Editing a minibinder against the chemotaxis phosphatase CheX

Target, CheX from Sporomusaceae: MFSQFFAQYILNQGLLTPTQVQEVLESRRAVQVKLGVLAINQGFLNAKQVEEIYRLQHTIDKRFGEIALDGGYLSEEQLMILLDTQENSHLKFGQTLVDKGFMTLAQLEHVLEDYKKQSNLGGQSDVSVLKERIRTQINFSPEDENVELYYDYISLFLRAMVRFLDASPLLISIAHEQDQNRWFVSQSMMGDVTLHSSFTAEDSVLLTLARSYSGEEICEMNELAFDSIGEFLNVANGLFCINLSNVGLDLDLQPQTVTKGAAFKGKSNYAVAIDTGIGRMDLIMTGA

Starting binder: MRKRLRKRVRKRFFKLFYALFLILEALADSGSEKAKRAKKKVKAAFLALRKAQKAFEEAFEEME

Modelled complex:
Amino acid sequence: MFSQFFAQYILNQGLLTPTQVQEVLESRRAVQVKLGVLAINQGFLNAKQVEEIYRLQHTIDKRFGEIALDGGYLSEEQLMILLDTQENSHLKFGQTLVDKGFMTLAQLEHVLEDYKKQSNLGGQSDVSVLKERIRTQINFSPEDENVELYYDYISLFLRAMVRFLDASPLLISIAHEQDQNRWFVSQSMMGDVTLHSSFTAEDSVLLTLARSYSGEEICEMNELAFDSIGEFLNVANGLFCINLSNVGLDLDLQPQTVTKGAAFKGKSNYAVAIDTGIGRMDLIMTGA
Amino acid sequence: MRKRLRKRVRKRFFKLFYALFLILEALADSGSEKAKRAKKKVKAAFLALRKAQKAFEEAFEEME
């Protein structure tokens, strides 16, 4: 969750390309967060101080913590706090950026400070931060009164991909036209508001998603594949209906469908491109 | 009558999926081994719940 949200924040700020962000996300093997990054995150040291300690390490055969204590950069209490600090996913992502040379420590310090300011924290603020970043990056027409609904839906869809497909999706841009020779997975939600949702991708991407969802060996676009990707959409949309019910909007799901070419057309047809890590997917949202 | 009961049971399944989703979101920030084991158990619960939902839908189809 934080790793995806932090990656989206970095992408939204234009600090890295989508390819660079995905490379770092795919390199999410257990990267050990170094004491320097932990110290910056805690506010005990700034990037300049951490780089001074690193320079001393090149000439002094001592560990980072030893140099930090000897030079008065950290107290013993502060070092113990850092050694007991539990690593989190966005700090591992940040450490990987520095290790790969995509970002300096000073840039990482700045990004971490900005991320904390905008977070202003609590678990709920992380979801709000993602929605705001989607709004900023995509900037749908403000004339459509349903735009906030679409931002909420994109946020949930991305999170459902991470949680249930073990995917690393990144929101790229508005999408304008979809290849009508592809399979579209579609479902309508109707009630207090109407939202028609569909997604489409190349067969290879859809098959990979089907395998990720089902855990079954699926090699062809057959009924098992269609059922798997359709069931994923149904689960994601069920979660979205629960979210809306919690704020007083009642929607019912219609049966999902899988068709060649788009199932829905409407004046409020909004689409976004998602990089799934294995290929592009377009998510399409249509109002009444 | 069967349609109304079937809709009610589906809504219960979605509430359970939602609870698992919230737990996975709460665990997402940690890279600890404890959190990794917990995520694995919650994902296993999700798979079991999907199987139960499919069995429920098949039972309703047999009842026509």

The site is mostly helical. The binder's first helix lays Phe14, Phe17, Tyr18 and Phe21 across a surface that includes the target's Phe164, Val235, Leu239 and Ile242. Its second helix meets the target's Tyr213, Asp166 and Asp227. The binder has 64 residues, so any higher number belongs to the target, and lower numbers are the binder's unless stated otherwise. Plausible as they may look, all the structures and binding effects here are computed, not measured.

1. After K11R, is the binder predicted to bind more or less avidly than the starting design? Apparently neither. Lys11, on the first helix, has no steady partner, whereas arginine forms a salt bridge with the target's Asp250. An exposed ion pair may gain little over contact with water. The starting design remains the best design so far.

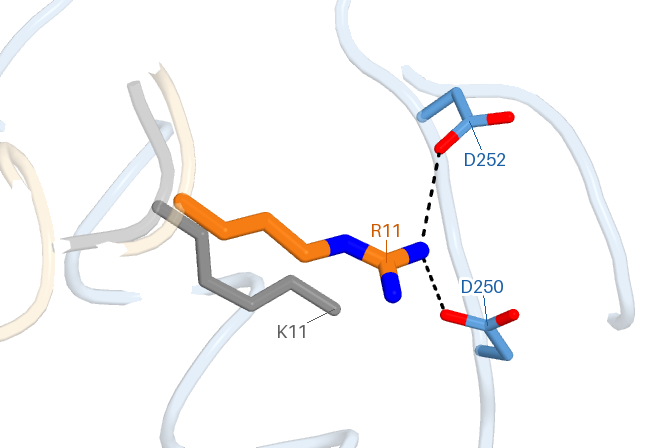
K11R near the target's Asp250 and Asp252, with the old side chain gray, the new one orange and target residues blue. Only one of the repeated predictions is pictured each time, with dashes for its possible hydrogen bonds; the text counts only contacts that most of the models share.

2. What's the predicted verdict on Y18L? Unfavorable: weaker binding. Tyr18 rests against the target's Leu239, Ile242 and Asn243 and hydrogen-bonds to that asparagine. Leucine is shorter and has no hydroxyl, and the variant cannot be placed reliably on the target. Tyrosine stays.

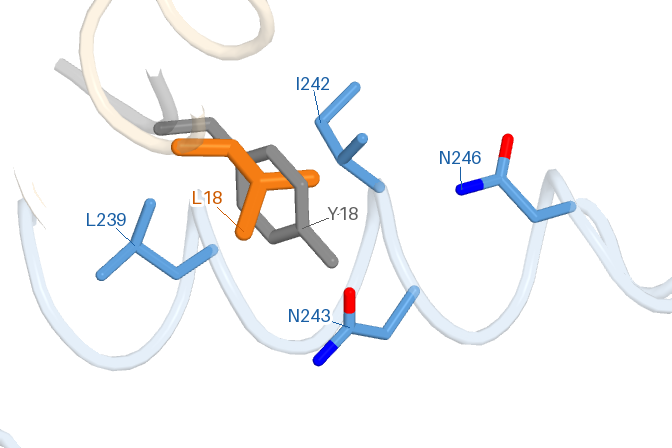
Y18L beside the target's Leu239, Ile242 and Asn243.

3. Keep or cut K11R, K36V and F46H together? Keep; modelled binding improves. Arg11 again pairs with Asp250, while position 36 on the second helix has no steady target contact before or after. His46 preserves phenylalanine's contacts with the target's Phe164 and Tyr213 and adds a hydrogen bond to Tyr213. That bond is an appealing explanation, though no variant isolates it. All three edits enter the best design so far.

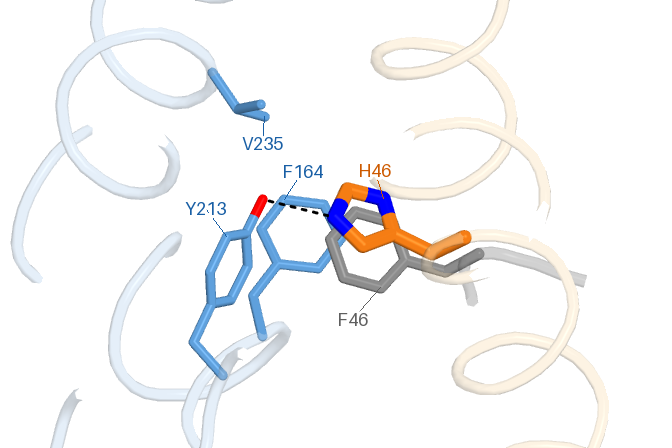
F46H among the target's Phe164, Tyr213 and Val235.

4. Do F21Y and R50T make the modelled binding more or less avid? Much less, it seems. Tyr21 gains a hydrogen bond to the target's Arg159 but gives up phenylalanine's contact with Leu156. On the second helix, Thr50 still hydrogen-bonds to Tyr213, yet no longer lies against it as arginine does. Other contacts shift too, and Glu25 loses its salt bridge to Arg159. This round cannot divide the blame, and both edits are dropped.

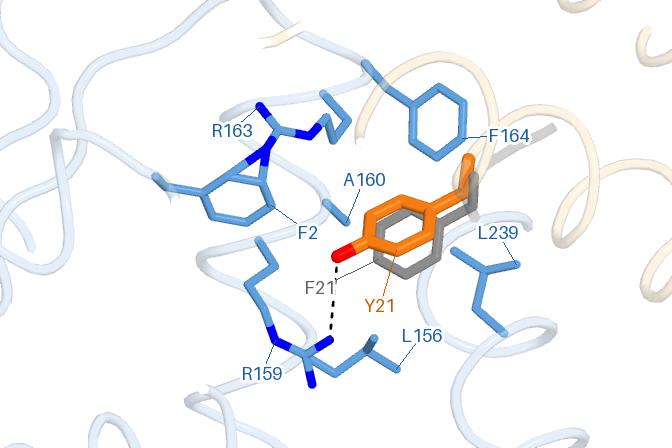
F21Y with the target's Leu156, Arg159, Arg163, Phe164 and Leu239.

5. How do E25Q and L47V fare in the prediction? Badly: far weaker binding. Glu25, on the first helix, forms a salt bridge with the target's Arg159 and leans on Arg163. Leu47, on the second, only grazes Tyr213 and Ser214. The variant has no dependable placement. Removing a negative charge beside these arginines is a likely cause, but valine also suits helices less well than leucine. Neither edit is kept.

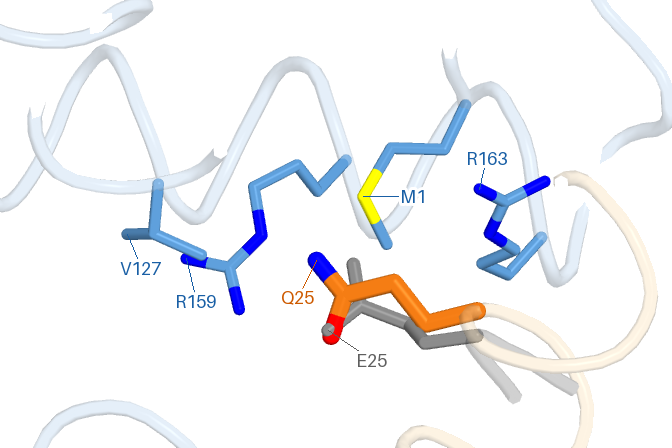
E25Q near the target's Arg159 and Arg163, with the variant overlaid on the earlier design's pose.

6. What's the call on Y18S with F21V? Cut; predicted binding worsens sharply. The original rings together cover a stretch of target from Leu156 and Phe164 to Ile242 and Asn243. Serine and valine are probably too small to fill that space, and no convincing complex emerges.

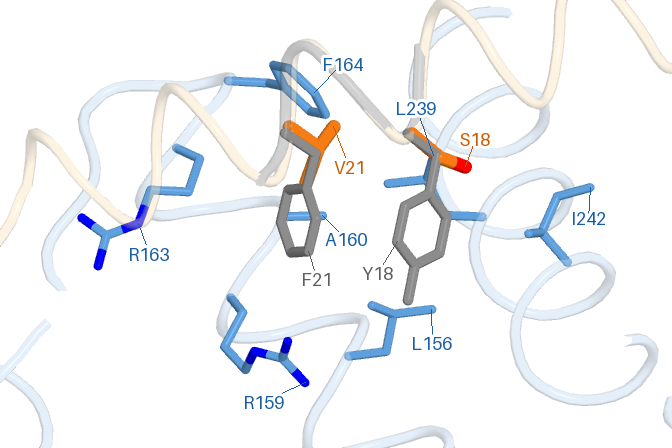
Y18S and F21V overlaid on the earlier design's pose, near the target's Phe164, Leu239 and Ile242.

7. After F21Y alone, is binding expected to be more or less avid? Far less, it seems, and the binder's position becomes uncertain. Phe21 sits among the target's Leu156, Arg159, Arg163, Phe164 and Leu239. Tyrosine adds only a hydroxyl, which suggests a snug, greasy pocket with little room for a polar group. This edit could be enough to explain round 4. Phenylalanine stays.

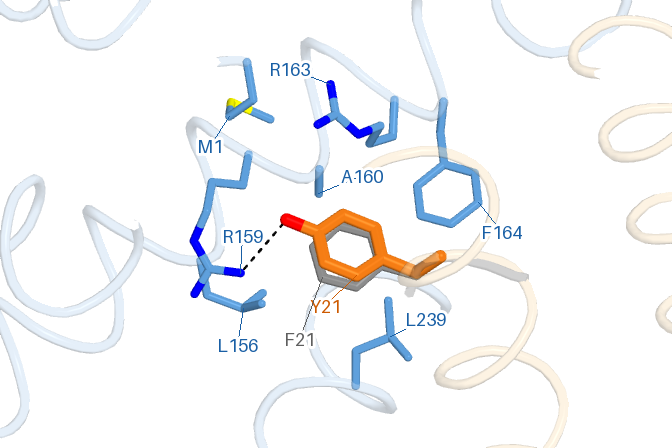
F21Y amid the target's Leu156, Arg159, Ala160, Arg163, Phe164 and Leu239.

8. What's the computed verdict on K54S? Indifferent: no real change. Lys54, on the second helix, forms a salt bridge with the target's Asp227, and serine finds no steady partner. A hydrogen bond from Ser30 to the target's Gln86 also goes. Neither contact appears essential, but the best design so far keeps its lysine.

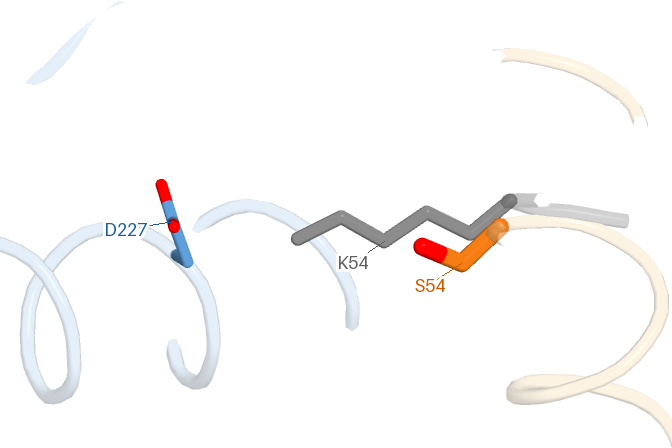
K54S near the target's Asp227.

9. Is A28G one to keep, cut or shrug at? Keep; predicted binding improves. Ala28, in the loop between the helices, brushes the target's Met1 and Arg163, and glycine brushes only Arg163. The gains appear next door: Glu25 adds a salt bridge to Arg163, and Asp29 hydrogen-bonds to the target's Ser3 and Ser89. Glycine's backbone freedom may let the loop settle closer. This becomes the best design so far.

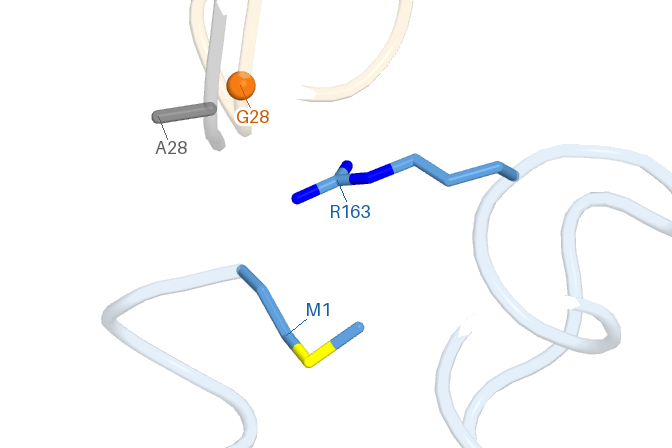
A28G beside the target's Met1 and Arg163.

10. With Y18R and F21T, does the model suggest more or less avid binding? Much less. Tyr18 and Phe21 both lean on the target's Leu239 and its neighbors. Their replacements, one charged and one small and polar, seem poorly matched to this largely nonpolar surface, and the variant finds no reliable fit. Both edits are discarded.

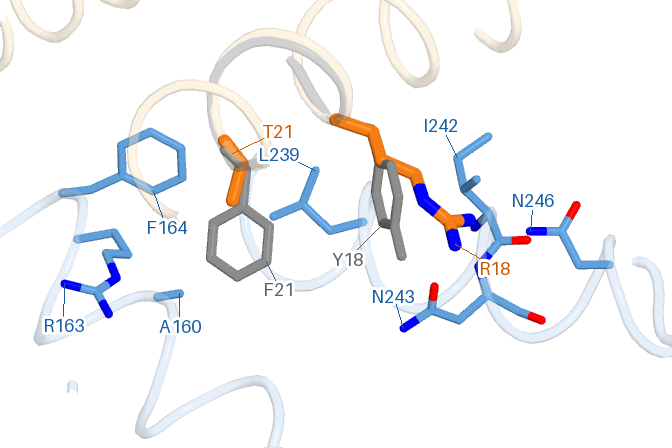
Y18R and F21T overlaid on the earlier design's pose, near the target's Phe164, Leu239, Ile242 and Asn243.

11. What's the verdict on R11S with F21R? Strongly unfavorable: much weaker predicted binding, with no trustworthy placement. Arg11 by now hydrogen-bonds to the target's Ser245, which a short serine may not reach. Arg21 would push a positive charge into phenylalanine's pocket beside the target's Arg159 and Arg163. That looks the likelier culprit, though the edits are not separated here. Neither is carried forward.

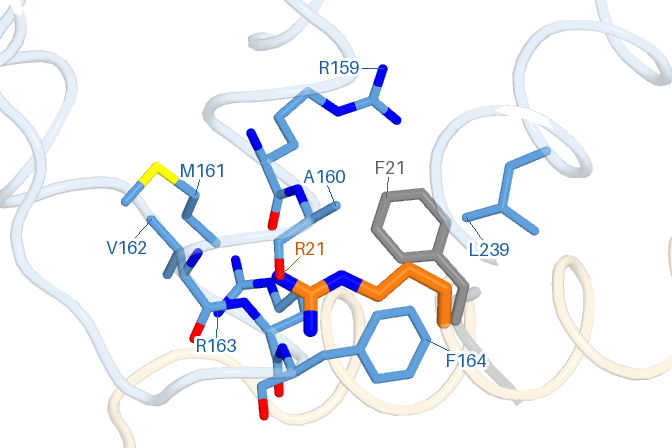
F21R overlaid on the earlier design's pose, near the target's Arg159, Arg163, Phe164 and Leu239.

12. Keep or cut Y18T, K43W and H46Y? Cut; computed binding falls steeply, and the model cannot settle on a complex. Threonine removes the ring that meets the target's Leu239, Ile242 and Asn243. Tryptophan adds bulk where Lys43 lightly touches Arg163 and Asp166, and tyrosine may crowd the space His46 occupies against Phe164, Tyr213 and Val235. Any of these could contribute.

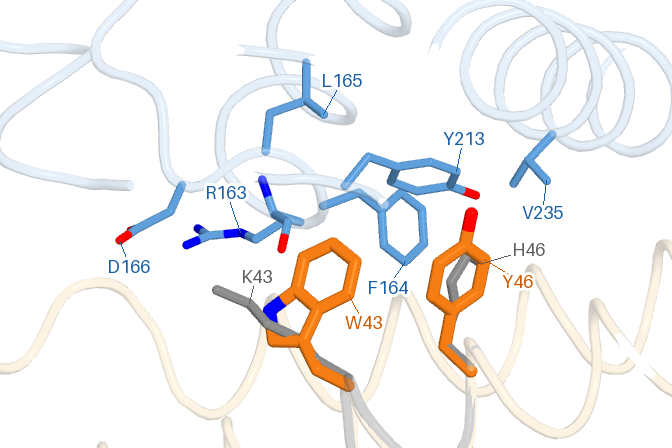
K43W and H46Y overlaid on the earlier design's pose, near the target's Arg163, Phe164, Asp166 and Tyr213.

13. After F14E, H46L and R50K, is predicted binding more or less avid? Far less, with no secure placement. Phe14 lies over the target's Asn234, Gly238, Ile242 and Leu253, where a charged glutamate would probably be costly to bury. Leucine cannot make His46's hydrogen bond to Tyr213, and lysine lacks the flat tip of Arg50, which also engages Tyr213. Their separate effects are unknown, and all are dropped.

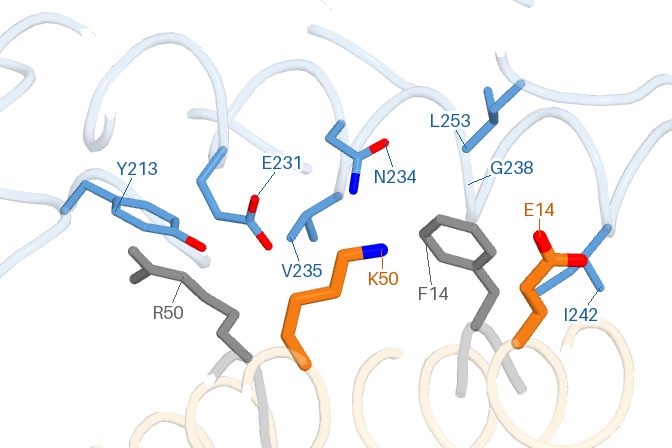
F14E and R50K with the target's Tyr213, Asn234, Gly238, Ile242 and Leu253.

14. What does the model make of R50Y? Very unfavorable: far weaker predicted binding. Tyrosine still touches the target's Tyr213, meets Glu231 and hydrogen-bonds to Asp227, but arginine's hydrogen bond to the Tyr213 backbone is gone. Asp29 also loses hold of the target's Ser89. The backbone bond, or a positive charge near this acidic patch, may be worth more than the new contacts. Arginine stays.

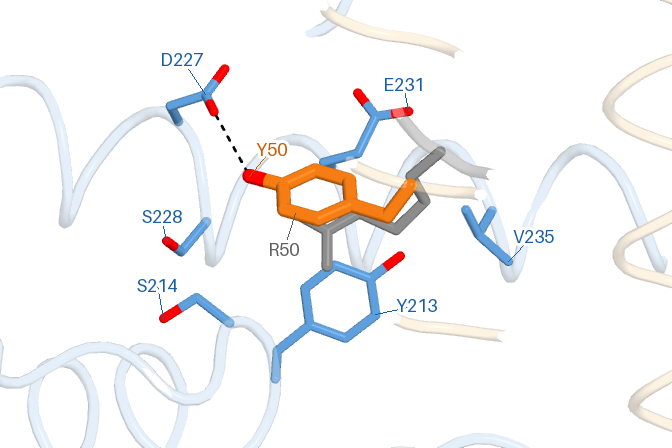
R50Y among the target's Tyr213, Asp227 and Glu231.

15. What's the call on S30D with L47K? Keep; expected binding improves. Loop position 30 has no steady target contact as either residue. Leu47 merely skims the target's Ser214, whereas lysine hydrogen-bonds to its backbone and forms a salt bridge with Glu216. Lys43 also gains a salt bridge to Asp166. Lysine seems well suited to this polar edge, although Asp30 could help indirectly. Both join the best design so far.

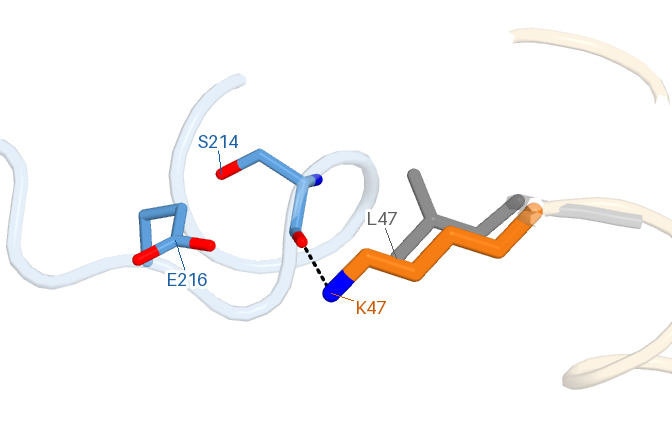
L47K beside the target's Ser214 and Glu216.

16. Do K7R and Y18L leave the modelled binding more or less avid? Less, it seems. On the first helix, Arg7 keeps lysine's salt bridge to the target's Asp250 and adds one to Asp252. Leu18 still touches Leu239 and Ile242 but loses Asn243, and Glu25 loses its salt bridge to Arg163. The result echoes round 2 and points toward the missing tyrosine. Neither edit is kept.

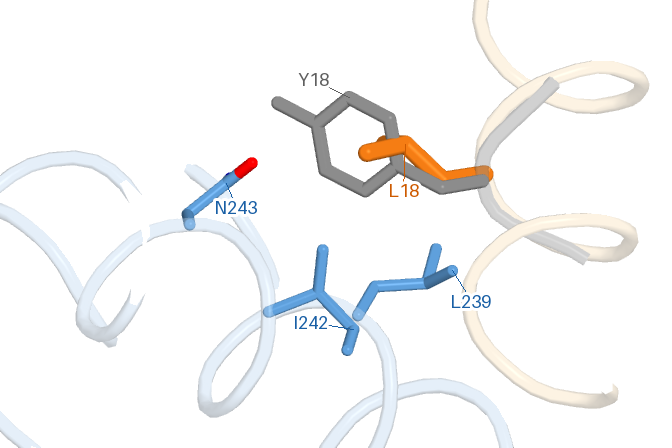
Y18L with the target's Leu239, Ile242 and Asn243.

The best design overall comes from round 15 and carries K11R, A28G, S30D, K36V, F46H and L47K. It is predicted to bind far better than the start, with a confidently modelled interface.

Final binder: MRKRLRKRVRRRFFKLFYALFLILEALGDDGSEKAVRAKKKVKAAHKALRKAQKAFEEAFEEME

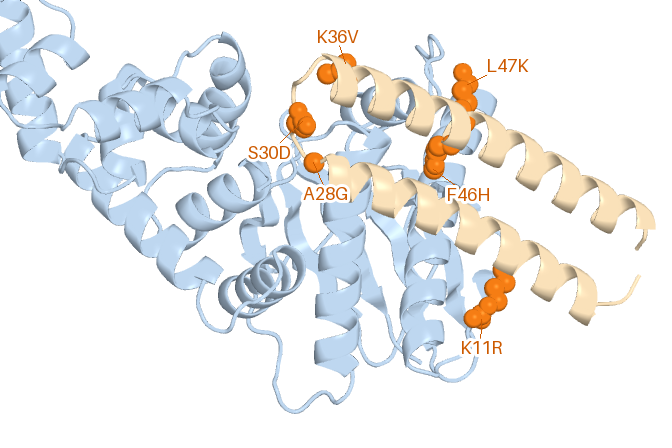
The final complex, with the target pale blue, the binder pale orange and side chains that differ from the start as orange spheres.

What does CheX want from a binder? The predictions favor an aromatic core on the first helix: Phe21 in the pocket by the target's Leu156, Phe164 and Leu239, and Tyr18 reaching Asn243. Phe14 over the target's Gly238 and Ile242 extends this core, though it is only changed alongside other edits. Phe17 and Leu24 add nonpolar contacts but go untested.

Around the core, the predictions favor an acidic Glu25 facing the target's Arg159 and Arg163, a flexible Gly28 in the loop, and Arg50 holding the backbone of the target's Tyr213. His46 by Tyr213 and Lys47 by Glu216 also fit, although each arrives with other edits. They disfavor small or charged residues in the core, even an added hydroxyl at position 21, and tyrosine in place of Arg50. Outlying salt bridges deserve less weight, since gaining one at position 11 or losing one at position 54 leaves predicted binding about the same.